# Fitting a minibinder to the flagellar protein FliS

The target was bacterial FliS: MLAAKQFMTQNKPRPNTQKNPYLVQKIMSASPEQLVSYVYDAGIKACSLENRSDATRAVQVLINALDFDQKEMSLTFFNVYRYINYTISQGNFAEAKRNLEDLKSTWTKAMKVV

The starting design was an 80-residue minibinder: MREFLEEQAEFLLDEEVREELYRRVDYFEEEGFSDNEIGEELAEYMAEALAGVDPEEDPSEFIQYLLVLIAILLFLRYNS

In silico complex, binder last:
């Protein structure tokens, strides 16, 4: 009886049973600019779900992705991200979502990503 | 690397995933792996975790795993 249970110590029961293999593959091969676009999508979704914690976290990843090596454009994005965090903190998810959508549009045009 | 990961994984709701990330960092640091090598191993783990989440069934878990994975991937670019 005990010998059969010790077999379980090698048992990592998470084989590659992937439910979203194409999405994960796209993420792992994405450029940094495309990764930022995915973060916008996550933040927009979190706002649609009215999940304050997830929305704030997505914006924080965007802020951290700003490499302050150091363009005037990076400071402009930083100020808008801070505004979006404020709207999230006030529960104004519609305004936060609208601004994230506008920023994503600007980002994808500037960086020529999807 | 451990401090970076703690900052990124702090909000994860699934303690099992968070503890496994920490275990892998500690193991690979003891084995002498570089931060980039460790980051790639963690990204692979998070990619597997993300692939197992149905975004329609648990969209918050999907978002949380996605954000940690992307934070790791962006870290790798900055330190490469």
């Amino acid at each position: 009886m005990l010998a059969a249970k010790q077999f379980m110590t090698q048992n990592k029961p998470r084989p590659n049973t992937q439910k979203n293999p194409y999405l994960v593959q796209k993420i792992m091969s994405a450029s940094p600019e495309q990764l930022v676009s995915y973060v916008y999508d996550a933040g927009i979704k979190a706002c649609s779900l009215e999940n304050r914690s997830d929305a704030t976290r997505a914006v924080q990843v965007l802020i951290n992705a700003l490499d302050f090596d150091q363009k005037e454009m990076s400071l402009t994005f930083f100020n808008v991200y801070r505004y979006i965090n404020y709207t999230i903190s006030q529960g104004n998810f519609a305004e936060a979502k609208r601004n994230l959508e506008d920023l994503k549009s600007t980002w994808t045009k500037a960086m020529k990503v999807v | 690397m451990r401090e970076f990961l703690e900052e990124q994984a702090e909000f994860l709701l699934d303690e099992e995933v968070r503890e496994e990330l920490y275990r892998r960092v500690d193991y690979f640091e003891e084995e002498g792996f570089s931060d980039n090598e460790i980051g790639e191993e963690l990204a692979e783990y998070m990619a597997e975790a993300l692939a197992g989440v149905d975004p329609e069934e648990d969209p918050s878990e999907f978002i949380q795993y996605l954000l940690v994975l992307i934070a790791i991937l962006l870290f790798l670019r900055y330190n490469s």

The site centered on a hydrophobic patch of FliS that included Ile27, Met28, Pro32, Leu35 and Val39. The binder's fourth helix lay across it and reached a charged region around target Lys45, Asp54 and Arg57. All structures here were modelled, and every effect on binding came from a calculation rather than an experiment. Each step modified the best design so far, called the template.

## The hydrophobic patch and its borders

Step 1, A43G/E44D/P55L/I70Y, was predicted to be strongly deleterious. Binder Ile70 had rested against target Leu35, Tyr38 and Val39, whereas tyrosine met Leu35 and Val36. The binder shifted, rearranging its contacts with target Arg57. The ring may have been too bulky, although the other substitutions could have contributed.

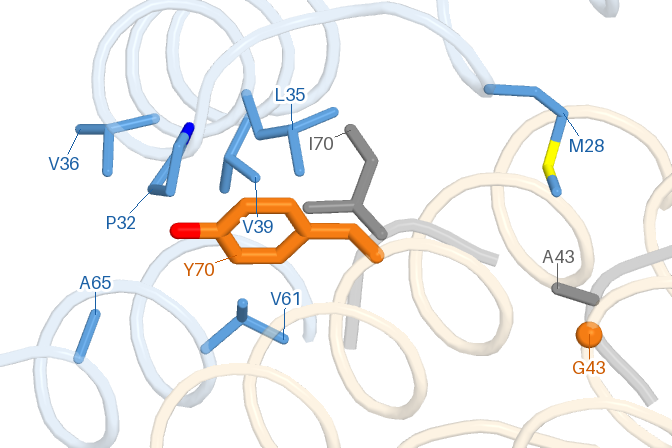
I70Y and A43G are shown with target Met28, Leu35, Val36 and Val39, with old side chains gray, new ones orange and target residues blue. These views use one predicted model apiece and draw its polar contacts as dashes; the text follows the consensus of the predictions, so the two can differ.

In step 2, A47G/E48D/S60T/I70V made predicted binding stronger, and this became the template. Binder Val70 kept target Leu35 and Val39 but let go of Tyr38. Gly47 gave up packing against target Met28, and Thr60 lacked serine's hydrogen bond to target Asp54. Meanwhile, binder Gln64 and Leu67 gained packing against target Asp54 and Ala42, respectively. Smaller side chains perhaps let the helix settle more snugly, but no substitution was tested alone.

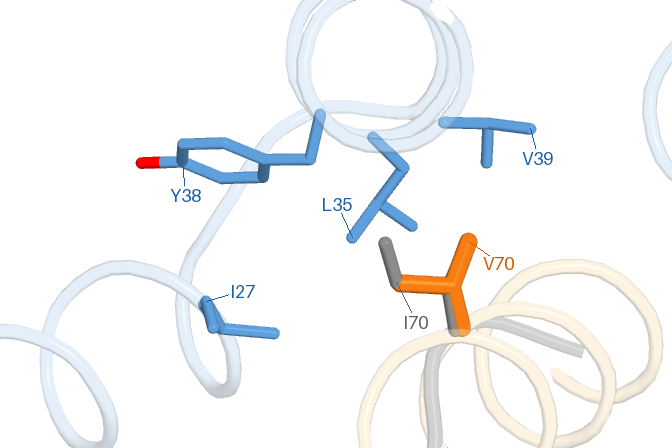
I70V is shown among target Ile27, Leu35, Tyr38 and Val39.

## The polar contacts of helix 4

The calculation disfavored step 3, E7N/P55N/R77Q/Y78R. Binder Arg77 had hydrogen-bonded to the backbone of target Ala30, which the shorter glutamine did not. Arg78 formed new bonds to the target backbone at Asn64 and Ala65, but no longer covered Pro32 as tyrosine had. Those gains apparently did not offset the losses.

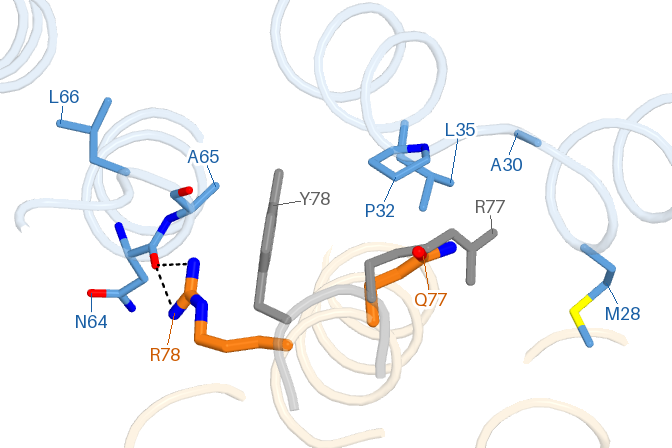
R77Q and Y78R appear with target Ala30, Pro32, Asn64 and Ala65.

Step 4, Q64S/R77S, was expected to reduce affinity. Binder Ser64 preserved the hydrogen bond to target Asp54 without glutamine's packing, while Ser77 lost the bond to target Ala30 and only grazed Pro32. The binder also moved. Serine can hydrogen-bond, but probably lacked the reach to do the rest.

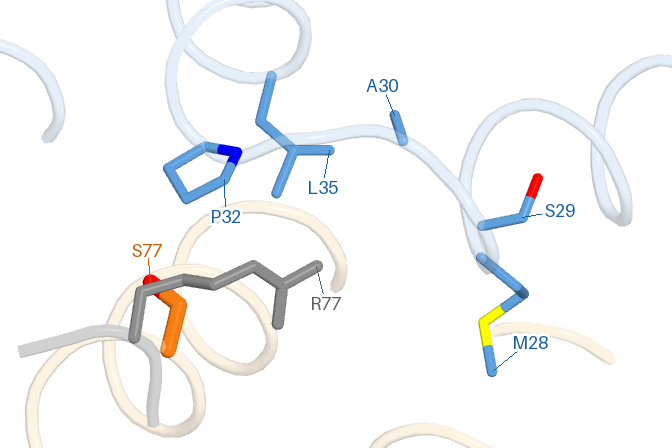
R77S is shown beside target Met28, Ala30 and Pro32.

With E44F/Q64N in step 5, predicted binding was weaker. Binder Phe44 merely brushed target Met28, as glutamate had, so the ring added little. Asn64, one methylene shorter than glutamine, lost both the hydrogen bond and the packing with target Asp54, a plausible cause of the decline.

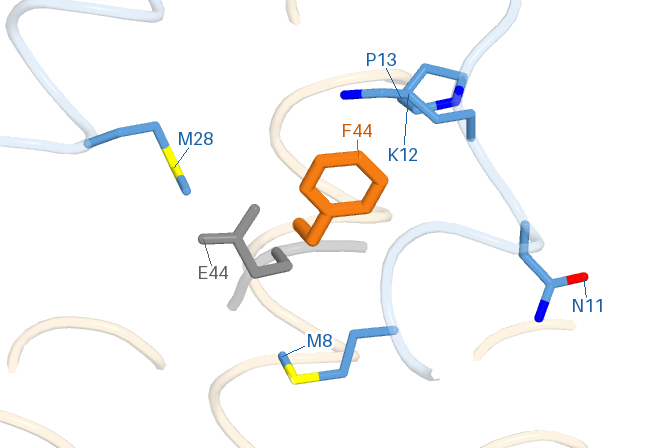
E44F appears with target Met8, Lys12 and Met28.

## Around target Leu23 and Ile27

Step 6 combined Q8L/L50Y/A51S/L73I and was predicted to be severely damaging. Binder Leu8 had no polar side chain to maintain glutamine's hydrogen bond to target Arg57. Tyr50 lay against target Leu23 and Ile27, where leucine had covered Val24. Ile73 kept the same partners, but nearby binder Leu69 and Tyr78 lost packing against target Met28 and Pro32, respectively. The cost may have been spread across several sites.

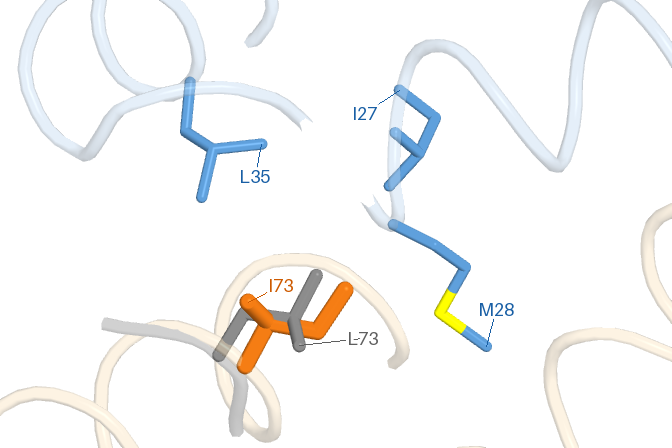
L73I is shown against target Ile27, Met28 and Leu35.

Predicted binding was much weaker after step 7, A49G/F62V. The ring of binder Phe62 had leaned on target Leu23, which valine scarcely reached. Gly49 made only a glancing contact with target Pro13, and its flexibility might also have loosened the binder's third helix.

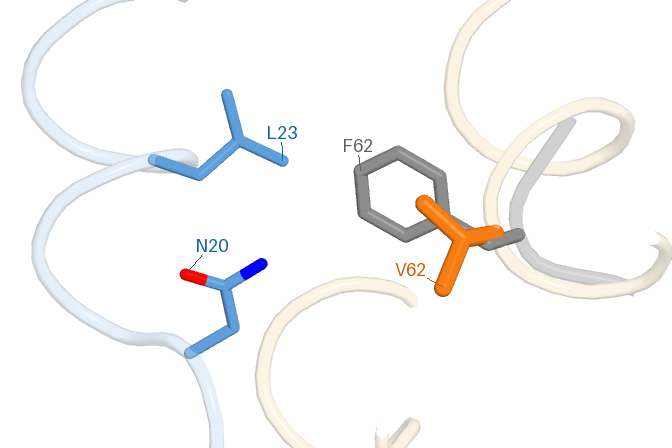
F62V appears beside target Asn20 and Leu23.

## The rim of the interface

Step 8, F11L/D48M, was predicted to be deleterious. Binder Leu11 still lay against target Arg57, though without an aromatic face to offer its positive charge, and Met48 lost aspartate's faint contact with target Asn11. Target Arg57 gained a salt bridge to binder Glu10 but lost its bond to binder Gln8, leaving no clear single cause.

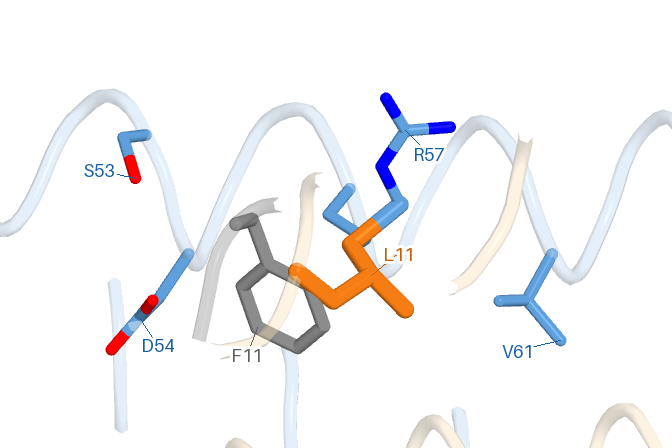
F11L is shown with target Asp54, Arg57 and Val61.

Step 9, A49V/E61A, was expected to enhance affinity and supplied the next template. Neither binder position touched the target steadily before or after, so the contacts did not explain the gain.

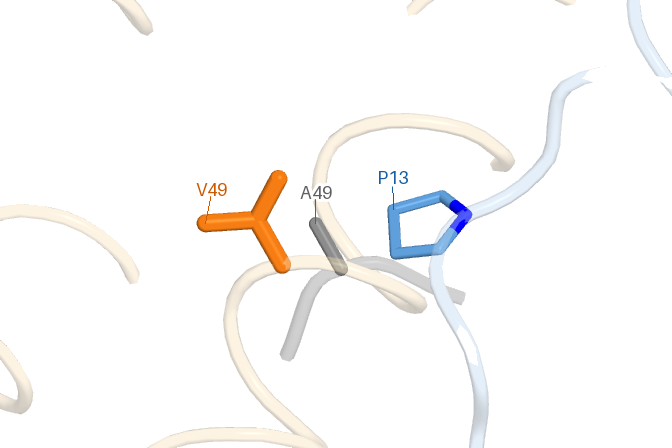
A49V appears with target Pro13.

E37I/T60S, in step 10, was disfavored by the calculation. Restoring binder Ser60 recovered its hydrogen bond to target Asp54, but binder Gln64 stopped packing against that same aspartate. Ile37 also lost glutamate's light contact with target Met1. An added hydrogen bond thus did not guarantee a better prediction.

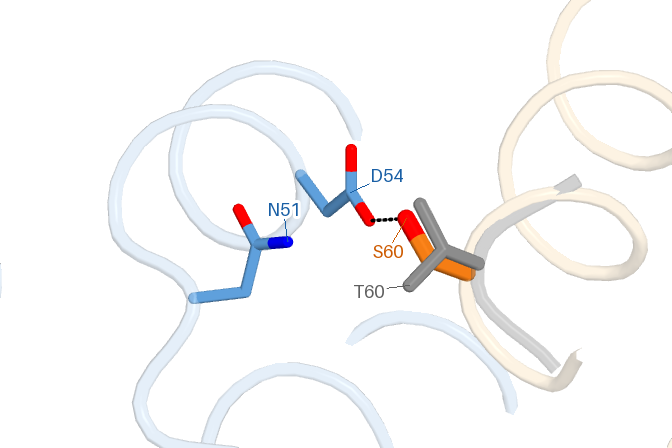
T60S is shown near target Asn51 and Asp54.

## The nonpolar face of helix 4

Step 11 introduced F11D/G52H/V70L/R77W and was expected to reduce affinity sharply. Binder Leu70 traded target Leu35 for Tyr38, and binder Leu66 came away from target Ile27. Trp77 stayed on target Pro32 but lacked arginine's bonds to the backbone of Met28 and Ala30. These losses seemed to outweigh a new salt bridge from binder Asp11 to target Arg57 and the packing of His52 against target Gln18.

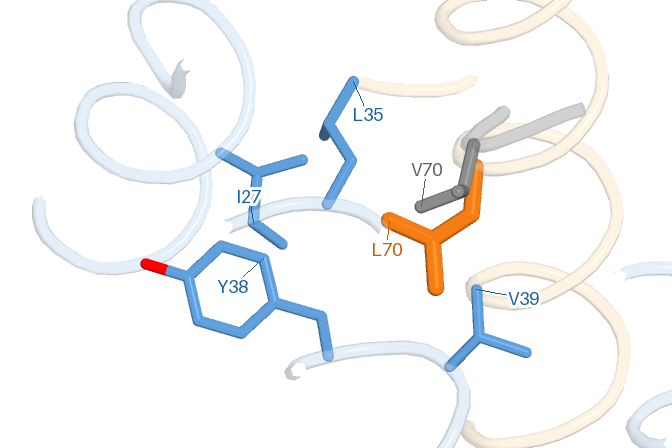
V70L appears among target Ile27, Leu35, Tyr38 and Val39.

For step 12, L66I/L74F, predicted binding was far weaker. Binder Ile66 retained target Ile27, while Phe74 kept target Pro32 and Leu35 and added Val36, Val61 and Ala65. Elsewhere, binder Gln8 lost its bond to target Arg57. The ring's extra neighbors may have reflected crowding, or the beta-branched isoleucine may have suited the helix less well.

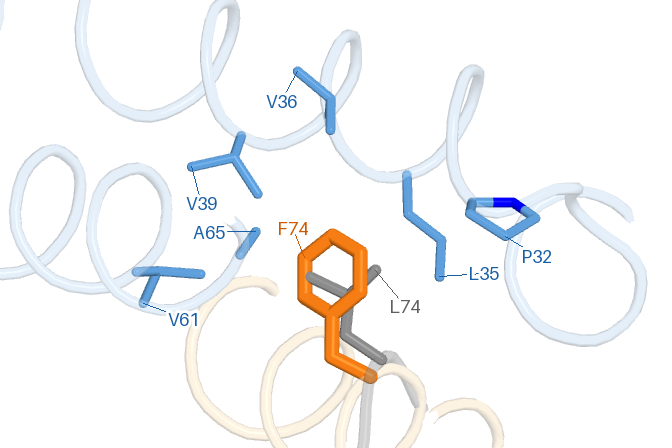
L74F is shown with target Pro32, Leu35, Val36, Val61 and Ala65.

## Outlying positions and the center of the site

In step 13, L5I/L13E was predicted to be advantageous and was carried forward as the template. Binder position 5 sat in the first helix and position 13 in the following loop. Neither had a lasting target contact in either form, so any benefit was presumably indirect.

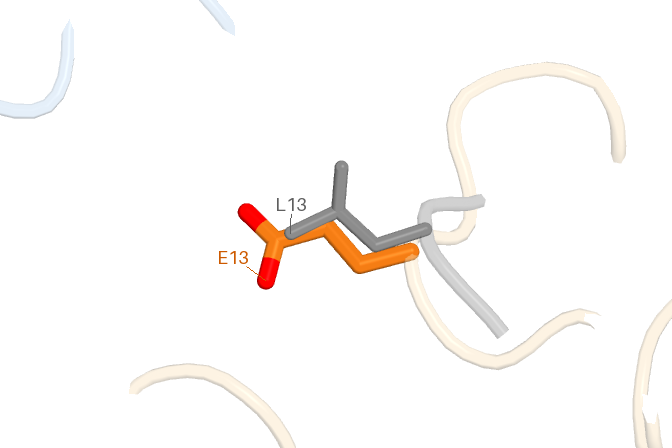
L13E is shown with no target residue near enough to be drawn.

Step 14, V25A/V70A, was predicted to be neutral, leaving the template unchanged. Binder position 25 remained out of steady contact. Ala70 gave up valine's packing against target Leu35 and only skimmed Val39, suggesting that this space did not have to be filled.

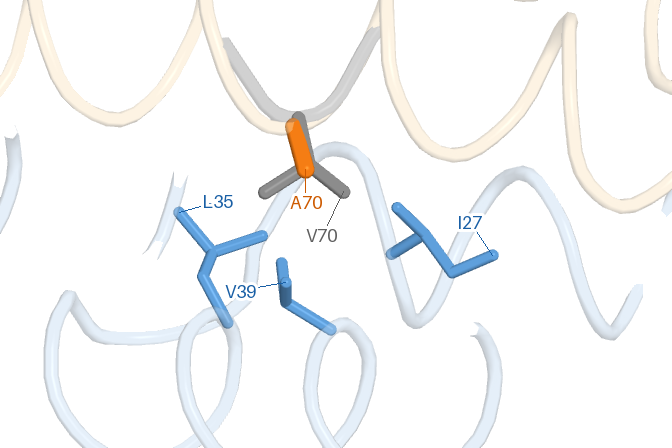
V70A appears with target Ile27, Leu35 and Val39.

## Around target Lys45

The calculation strongly disfavored step 15, F33I/I63K. Binder Ile63 had nestled against target Lys45, Ala46 and Asp54. Lysine instead met Ala42 and Lys45, forming no salt bridge with Asp54. Binder Pro59 lost target Leu49, and Ile33 kept target Ala4 but not Met1. A positive charge beside the target's lysine was a plausible liability.

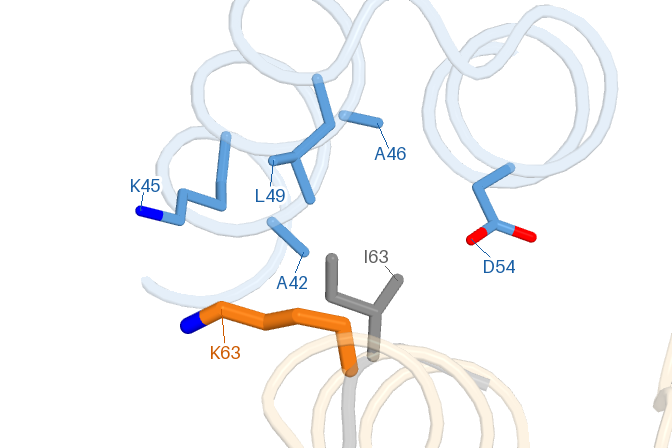
I63K is shown among target Ala42, Lys45, Ala46, Leu49 and Asp54.

Step 16, R23F/G47F/I63R/V70Y, was predicted to be damaging. Binder Arg63 placed a like charge near target Lys45, while Phe47 and Tyr70 spread onto the hydrophobic patch. The binder shifted and gained salt bridges, but its Ala51 lost backbone hydrogen bonds with target Lys19 and Asn20. Repulsion and added bulk may both have contributed.

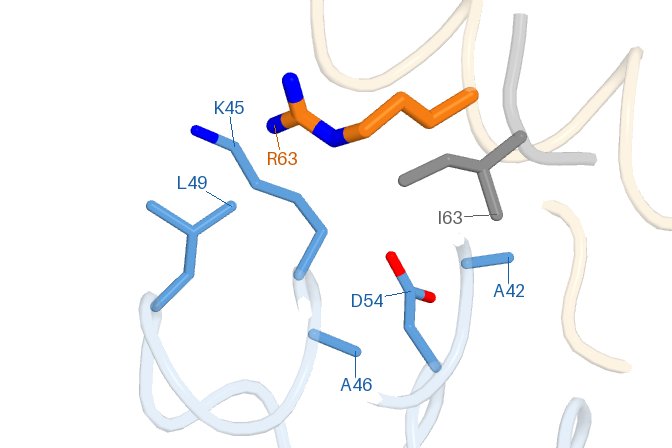
I63R appears with target Lys45, Ala46 and Asp54.

## What FliS asked of a binder

The best design came from step 13 and carried L5I/L13E/A47G/E48D/A49V/S60T/E61A/I70V. Its predicted binding was far stronger than that of the starting design, and its interface was modelled with confidence.

Its sequence was: MREFIEEQAEFLEDEEVREELYRRVDYFEEEGFSDNEIGEELAEYMGDVLAGVDPEEDPTAFIQYLLVLVAILLFLRYNS

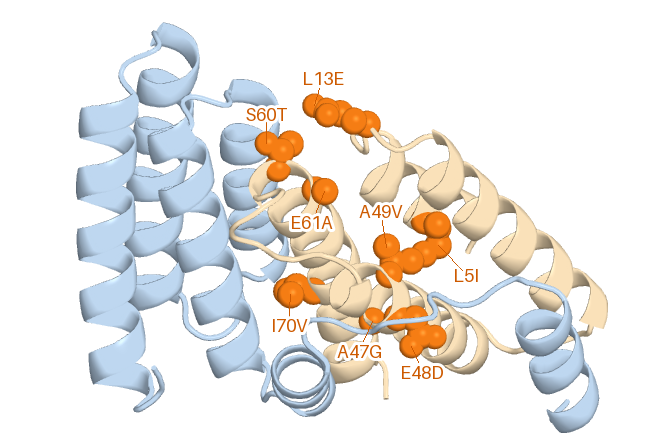
The final complex is shown with the target pale blue, the binder pale orange and side chains that differ from the start as orange spheres.

Because substitutions always came in groups, preferences at single positions remained inferences. The predictions favored a hydrophobic face on the binder's fourth helix: aromatic Phe62, nonpolar Ile63, leucines at 66, 67, 69, 73 and 74, and a small residue such as valine or alanine at 70.

Around that face, they favored polar side chains long enough to reach their partners: binder Gln8 to target Arg57, Gln64 to target Asp54, and Arg77 to the target backbone at Met28 and Ala30. The best design also held target Lys19 and Asn20 through the backbone of binder Ala51, and covered the target's N-terminal end with binder Tyr27, Phe28 and Phe33.

The predictions disfavored designs with a positive charge at binder position 63, bulky rings at 70 or 74, or shortened side chains at 62, 64 or 77. Overall, they favored keeping the central packing and its flanking hydrogen bonds over adding contacts with larger residues.